User: The target is an RNA-binding protein from Planctomycetaceae, possibly a single domain of it. Where does the antibody Fv sit on it?

Target sequence: MPPSILTLDQFLKQQGWVATGGHAKFVIQEGEVTVNGEIDTRRGRKMRIGDLVEWNGEAATVPEGSGALPTDPPAGDPTTNS

Starting Fv: VH: QVQLVQSGAEVKKPGSSVKVSCKASGGTIKNDNISWVRQAPGQGLEWMGWIKAKNGETNYAQKFQGRVIITADESSNTAYMELNSLKSEDTAVYYCAKTLRFVDNPSSDLSGYLIDIWGQGTMVTVSS VL: DIVLTQTPLSLPVSLGDQASISCRSSQSLVNSEGNTYVHWYLQKPGQSPKLLIYKVSNRASGVPDRFSGSGSGTDFTLKISRVEAEDLGVYFCSQGPEKDPITFGAGTKLELK

Predicted structure:
């Protein structure tokens, strides 16, 4: 049973950009992180495979096998990244 | 949403220089790489170089080495590209663009670039 | 410098057609960790380029799912499943591994028959 869906703060830690959840929370809530080109201040944002995350001059895409949600659903059934 | 707004069109004589500005709004450039790319009329895109606004480090395409100077001013949130010794073949639209550096594996020295958000372009015409 | 060769240079279509654009590189673009930094842009008349696809197959935010990218090594393809009027313009592929200068293909003009 998977425990939970990968969140933005967890991704920053997995990426090695921050050492602790507290550091992740701080940079996210300060508006330093963008997802898909938009600032996101929600540390608990649920990540999707292929999301483009930027912080501190670097970028990464959320990979398969990370615990993230699948990419966008088929046409006619829209979902959000919230 | 970050937007890049460039200075207006310029007409220059051969042998002169041009300096194009690129101001960011809706965000800061201090951690960004800013590329400059040009497009001659009816032609493709040609990358000229980039600057890391944070520390002023630059990387120029070999074709432009010695003629191009790319700078950034964090306090005004503006990047600049100066091209010297202009020739008619330098007639083009010049774009600035926010450029992302991918670090997909943080324990690796392998990375890559993506030009993401483009300015509106600045037409520079060089005529004798 | 890495050369990207796009084919075709001009692609006349009717609205509703499927379109396919090829980008071929002069050398393999997959790095030793399996990452490939090939991207696609659309430049509509009178506008700057806009990002469509990054890292081969990832759609940029707001890009419709009728756009898809694929490929590996030296061969890359952009497909549009049903062309709409807003899709007309010039498509560029690009590449950007850190050690090489960024380069672009020459462009493919998608235009009405």
């Amino acid at each position: 049973m998977p425990p939970s869906i990968l969140t933005l703060d967890q991704f920053l830690k997995q990426q090695g950009w921050v050492a602790t959840g507290g550091h992740a929370k701080f940079v996210i809530q300060e508006g330093e992180v963008t997802v898909n080109g938009e600032i996101d201040t929600r540390r608990g944002r649920k990540m999707r495979i292929g999301d483009l995350v930027e912080w501190n001059g670097e970028a990464a895409t959320v990979p398969e096998g990370s615990g993230a949600l699948p990419t966008d659903p088929p046409a006619g059934d829209p979902t959000t990244n919230s | 949403q970050v937007q890049l707004v460039q200075s207006g069109a310029e007409v220059k004589k051969p042998g002169s220089s041009v300096k194009v500005s690129c101001k960011a709004s809706g965000g800061t450039i201090k951690n960004d790489n800013i590329s400059w790319v040009r497009q001659a009329p009816g032609q493709g895109l040609e990358w000229m170089g980039w600057i890391k606004a944070k520390n002023g480090e630059t990387n120029y395409a070999q074709k432009f080495q010695g003629r191009v100077i790319i700078t950034a001013d964090e306090s005004s949130n503006t990047a600049y590209m100066e091209l010297n010794s202009l020739k008619s073949e330098d007639t083009a639209v010049y774009y600035c663009a926010k450029t992302l550096r991918f670090v997909d594996n943080p324990s690796s020295d392998l990375s890559g670039y993506l030009i993401d958000i483009w300015g509106q372009g600045t037409m520079v015409t060089v005529s004798s | 410098d890495i050369v990207l060769t796009q084919t075709p240079l001009s692609l006349p279509v009717s609205l509703g057609d499927q379109a396919s654009i090829s980008c071929r590189s002069s050398q393999s673009l997959v790095n030793s960790e399996g990452n490939t930094y090939v991207h696609w842009y659309l430049q509509k008349p009178g506008q700057s380029p806009k990002l469509l696809i990054y890292k081969v197959s990832n759609r940029a935010s707001g890009v419709p799912d009728r756009f898809s990218g694929s490929g590996s090594g030296t061969d890359f393809t952009l497909k549009i499943s049903r062309v709409e009027a807003e899709d007309l313009g010039v498509y560029f592929c690009s590449q950007g591994p850190e050690k090489d200068p960024i380069t672009f293909g020459a462009g493919t003009k998608l235009e009405l028959k």

Expert: The site spans two strands, Gly50 to Glu54 and Glu58 to Thr61, with nearby loops and Gln15 on a helix. Every structure and binding effect here is a prediction, and none is measured. H: and L: mark the binder's heavy and light chains, each numbered sequentially; unprefixed residues belong to the target.

User: What does H:L100F do?

Expert: It is predicted to impair binding. H:Leu100, in CDR-H3, rests against Glu54 and Ala59. The mutant cannot be placed reliably, so its contacts are unknown, but a rigid ring may be too bulky here.

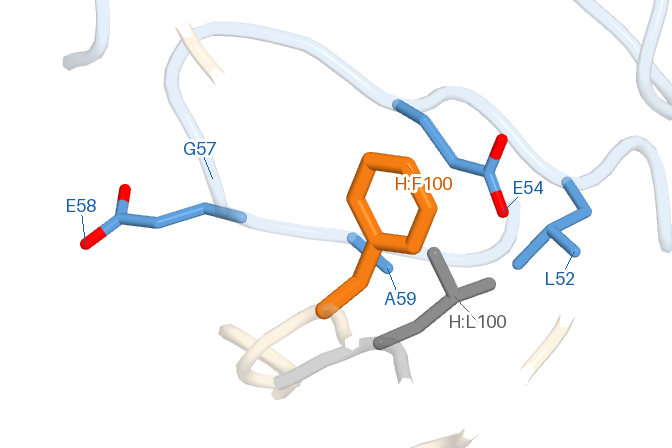
H:L100F near Leu52, Glu54 and Ala59, with the old side chain gray, the new one orange and target residues blue. The close-ups each come from a single predicted structure, whose polar contacts are dashed; a bond that most other predictions lack is treated as absent in the text.

User: How about L:K55L with L:S61Y, both in CDR-L2?

Expert: The pair is expected to reduce affinity. L:Lys55 hydrogen-bonds to Thr61, which a leucine side chain cannot do, while L:Ser61 only grazes Asn36. With the mutant's pose uncertain, either mutation could be responsible.

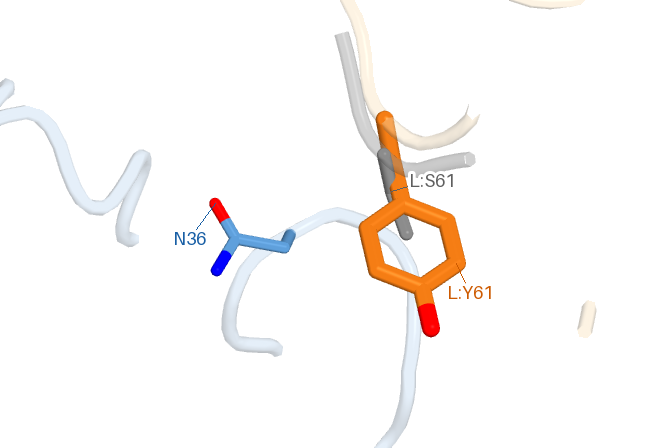
L:S61Y beside Asn36.

User: And L:N58R in the same loop?

Expert: Predicted binding is essentially unchanged. L:Asn58 hardly reaches Gly50. The longer arginine lies against Thr61, but L:Tyr54 loses its hydrogen bond to the Gly50 backbone, so gain and loss may cancel. The starting design remains the current lead.

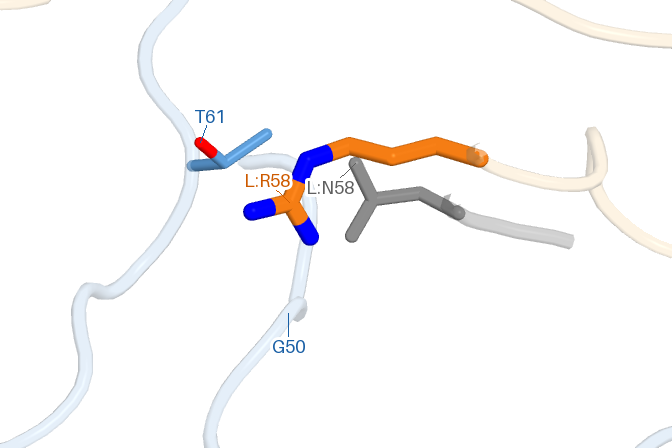
L:N58R with Gly50 and Thr61.

User: What about H:L100N with H:F102M?

Expert: This mutant is less likely to bind, by the model. H:Leu100 and H:Phe102 together cover Leu52, Glu54, Ala59 and Ala60. No dependable pose emerges. Polar asparagine may suit this largely nonpolar patch poorly, though its effect cannot be separated from methionine's.

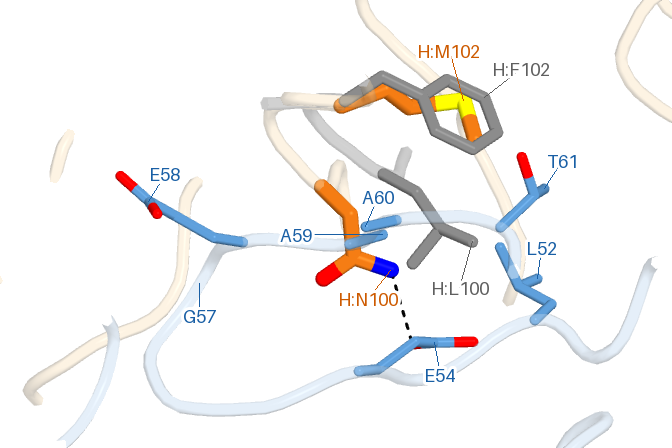
H:L100N and H:F102M near Leu52, Glu54, Ala59 and Ala60.

User: Suppose H:F102N is paired with H:V103Y?

Expert: That is predicted to impair binding severely. In the current lead, H:Phe102 covers Leu52, Ala59 and Ala60, while H:Val103 touches Glu58 and hydrogen-bonds through its backbone to Gln15 and the Ala59 backbone. The new pose is uncertain; lost hydrophobic cover and added bulk are both plausible causes.

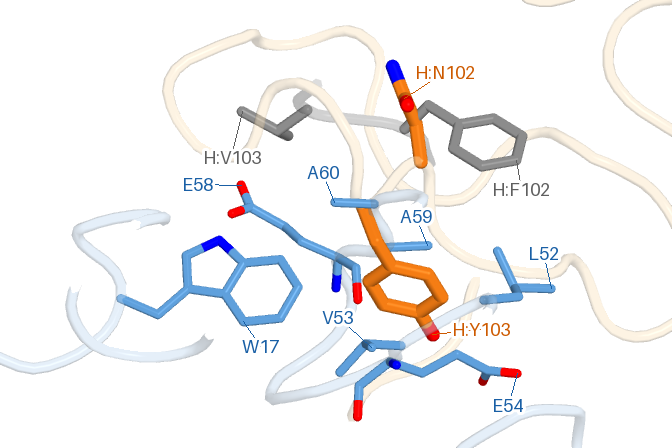
H:F102N and H:V103Y, laid onto the earlier design's pose, near Leu52, Glu58, Ala59 and Ala60.

User: What happens with H:F102L?

Expert: It is expected to enhance affinity, and becomes the current lead. Leucine keeps only Ala59 of phenylalanine's partners. Elsewhere, L:Lys55 settles against Thr61 and H:Val103 leaves Glu58. The contacts do not readily explain the gain; perhaps a smaller hydrophobic side chain lets the loop seat more comfortably.

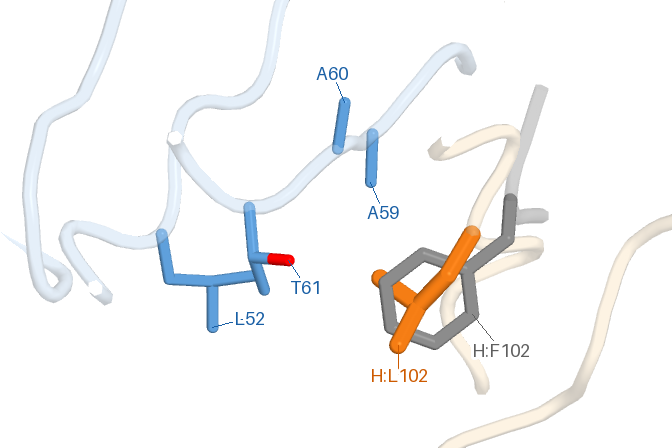
H:F102L against Leu52, Ala59, Ala60 and Thr61.

User: And H:L102F together with H:I115L?

Expert: By the model, this mutant is much less likely to bind. The ring adds Leu52 to the Ala59 contact, H:Val103 regains Glu58, and H:Asn31 forms a backbone bond with Gly57. Position H:115 has no stable target contact either way. Undoing the previous gain probably accounts for some of the drop, and H:I115L may disturb the loop's shape.

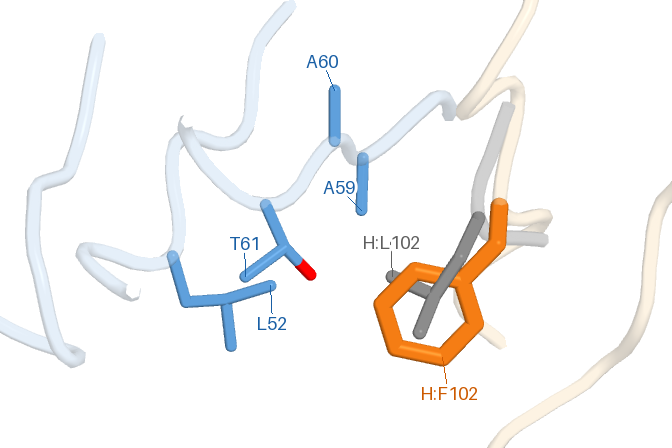
H:L102F against Leu52, Ala59, Ala60 and Thr61.

User: How does H:N31T with H:V103Y fare?

Expert: Affinity is expected to fall. In the current lead, H:Asn31 of CDR-H1 hydrogen-bonds to Asn56 and lies against it and Gly57; threonine merely brushes Gly57. H:Tyr103 keeps both of valine's backbone bonds. Losing Asn56 is the visible cost, though tyrosine may contribute.

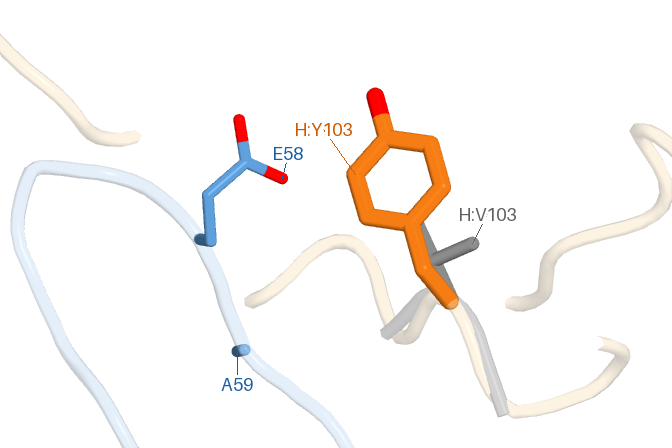
H:V103Y beside Glu58 and Ala59.

User: What about L:Y54W, in the framework?

Expert: The model predicts sharply impaired binding. Tryptophan still contacts Leu52 and Thr61, but loses tyrosine's hydrogen bond to the Gly50 backbone. H:Asp104 also loses its bond to the Thr61 backbone, and H:Leu100 and L:Lys55 lose packing, despite gains at Gly57 and Glu58. The larger ring seems to unsettle its neighbors.

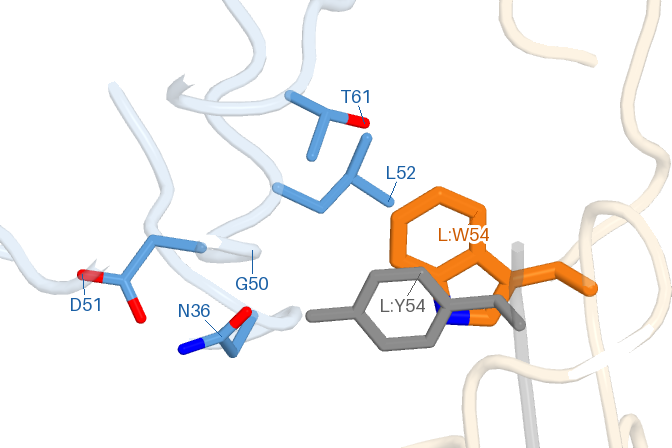
L:Y54W among Asn36, Gly50, Leu52 and Thr61.

User: What comes of H:N31Q with H:D116Y?

Expert: Together they are predicted to improve binding, and both enter the current lead. H:Asp116 in CDR-H3 sits near the similarly negative Glu54. Tyrosine removes that repulsion, lies against Leu52 and hydrogen-bonds to the Gly37 backbone. H:Gln31 stays against Asn56 and Gly57, without asparagine's hydrogen bond in this pose. Tyrosine looks the likelier source of the gain, but neither mutation is tested alone.

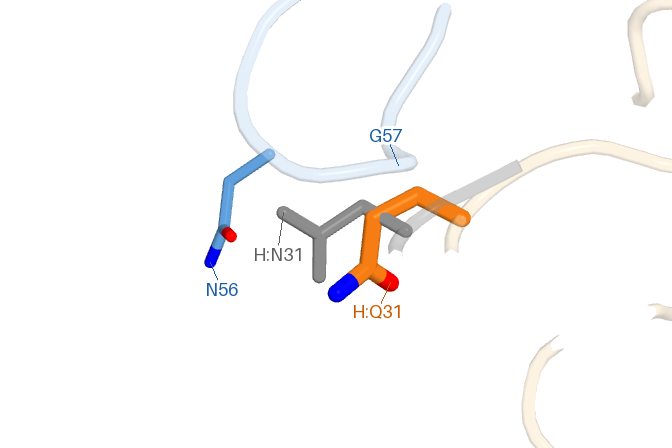
H:N31Q beside Asn56 and Gly57.

User: And H:R101F with H:V103T?

Expert: This mutant is more likely to bind, by the model, and takes over as the current lead. H:Arg101, salt-bridged to Glu58 in the starting design, by now only skims Ala59, as does phenylalanine. Threonine keeps valine's shape and backbone bonds, and its hydroxyl adds a bond to the Ala59 backbone. H:Asp32 also moves clear of Glu54, while H:Pro106 leaves Gln15. The extra bond and eased repulsion may both help; the credit belongs to the pair.

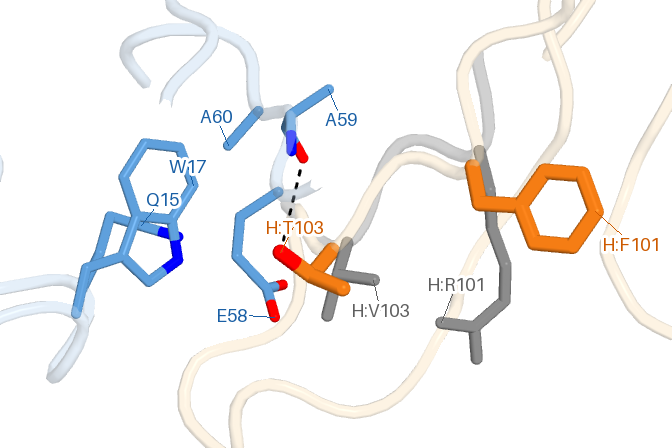
H:R101F and H:V103T near Gln15, Glu58 and Ala59.

User: What is the effect of H:S108P with L:K55R?

Expert: They are expected to reduce affinity greatly. Proline loses the faint touch of H:Ser108 on Gln15, arginine reproduces lysine's bond and packing at Thr61, and L:Tyr54 gains contact with Leu52. Such small shifts do not explain the drop. Proline might constrain CDR-H3 unfavorably, but arginine cannot be ruled out.

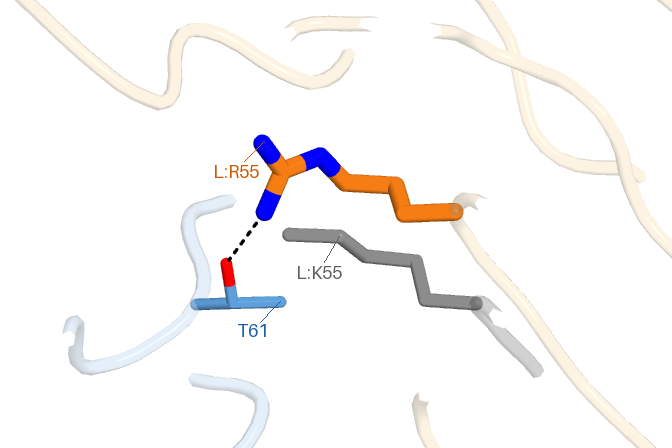
L:K55R beside Thr61.

User: How about H:F101Y with H:L102M?

Expert: Binding is predicted to be impaired. H:Tyr101 gains a backbone bond with Ala59, and methionine reaches beyond Ala59 to Leu52 and Ala60. However, H:Thr103 trades its side-chain bond to the Ala59 backbone for one to Glu58, and H:Asp32 again approaches Glu54. Those shifts may outweigh the wider contact.

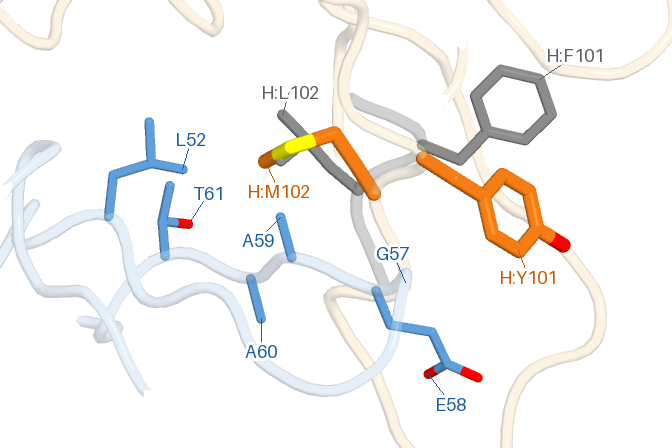
H:F101Y and H:L102M near Leu52, Glu58, Ala59 and Ala60.

User: And H:L102F with H:T103L?

Expert: A large reduction in affinity is expected. Phenylalanine extends to Leu52 and Ala60. H:Leu103 keeps the backbone bonds and touches Glu58, but has no hydroxyl for Ala59. H:Gln31 leaves Asn56, while H:Asn33 and H:Phe101 gain bonds to the target backbone. The lost hydroxyl and the added bulk could both matter.

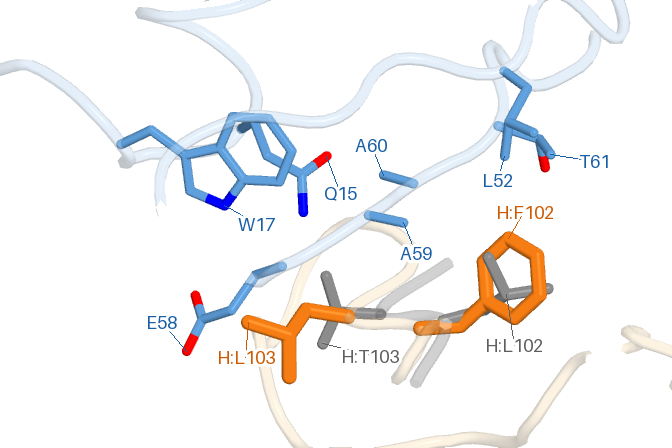
H:L102F and H:T103L near Gln15, Leu52, Glu58, Ala59 and Ala60.

User: What does H:L100I do?

Expert: It makes binding less likely, by the model. Leucine in the current lead spans Leu52, Glu54 and Ala59. Isoleucine, branched closer to the backbone, misses Ala59, although H:Leu102 picks up Ala60. Shape appears to matter here as well as hydrophobicity.

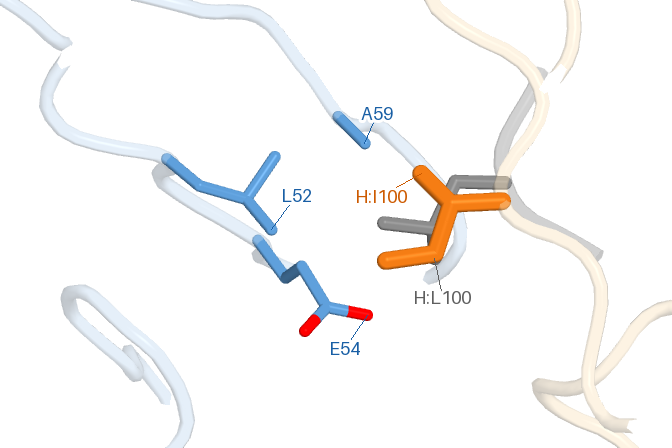
H:L100I against Leu52, Glu54 and Ala59.

User: Which design comes out best overall?

Expert: The one carrying H:N31Q, H:R101F, H:F102L, H:V103T and H:D116Y, with the light chain unchanged. It is predicted to improve binding greatly over the start, and its interface is modelled with confidence.

Final Fv: VH: QVQLVQSGAEVKKPGSSVKVSCKASGGTIKQDNISWVRQAPGQGLEWMGWIKAKNGETNYAQKFQGRVIITADESSNTAYMELNSLKSEDTAVYYCAKTLFLTDNPSSDLSGYLIYIWGQGTMVTVSS VL: DIVLTQTPLSLPVSLGDQASISCRSSQSLVNSEGNTYVHWYLQKPGQSPKLLIYKVSNRASGVPDRFSGSGSGTDFTLKISRVEAEDLGVYFCSQGPEKDPITFGAGTKLELK

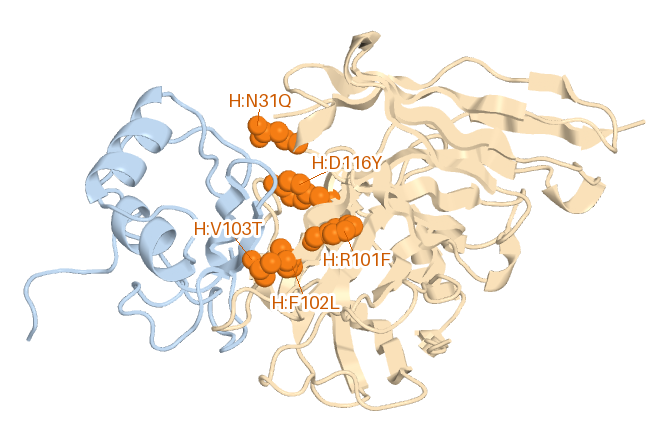
The final complex, with the target pale blue, the binder pale orange and side chains that differ from the start as orange spheres.

User: So what does this target want from a binder?

Expert: The predictions favor a CDR-H3 that follows the strand around Ala59 with moderately sized side chains: leucine at H:100 across Leu52, Glu54 and Ala59, leucine at H:102 on Ala59, and threonine at H:103, bonding to Gln15 and Ala59. Near Glu54, they favor the salt bridge from H:Lys98 and a neutral tyrosine at H:116 that reaches Leu52 and Gly37, though the tyrosine and threonine each arrive with another mutation.

Polar contacts hold the edges: H:Gln31 hydrogen-bonds to Asn56 in the final model, H:Asp104 and L:Lys55 to Thr61, and L:Tyr54 to the Gly50 backbone.

The predictions argue against phenylalanine at H:100 or H:102, isoleucine at H:100 and tryptophan at L:54, and more tentatively against acidic residues near Glu54 and large side chains at H:103. Extra contacts alone do not reliably improve predicted binding; fit seems to count for more.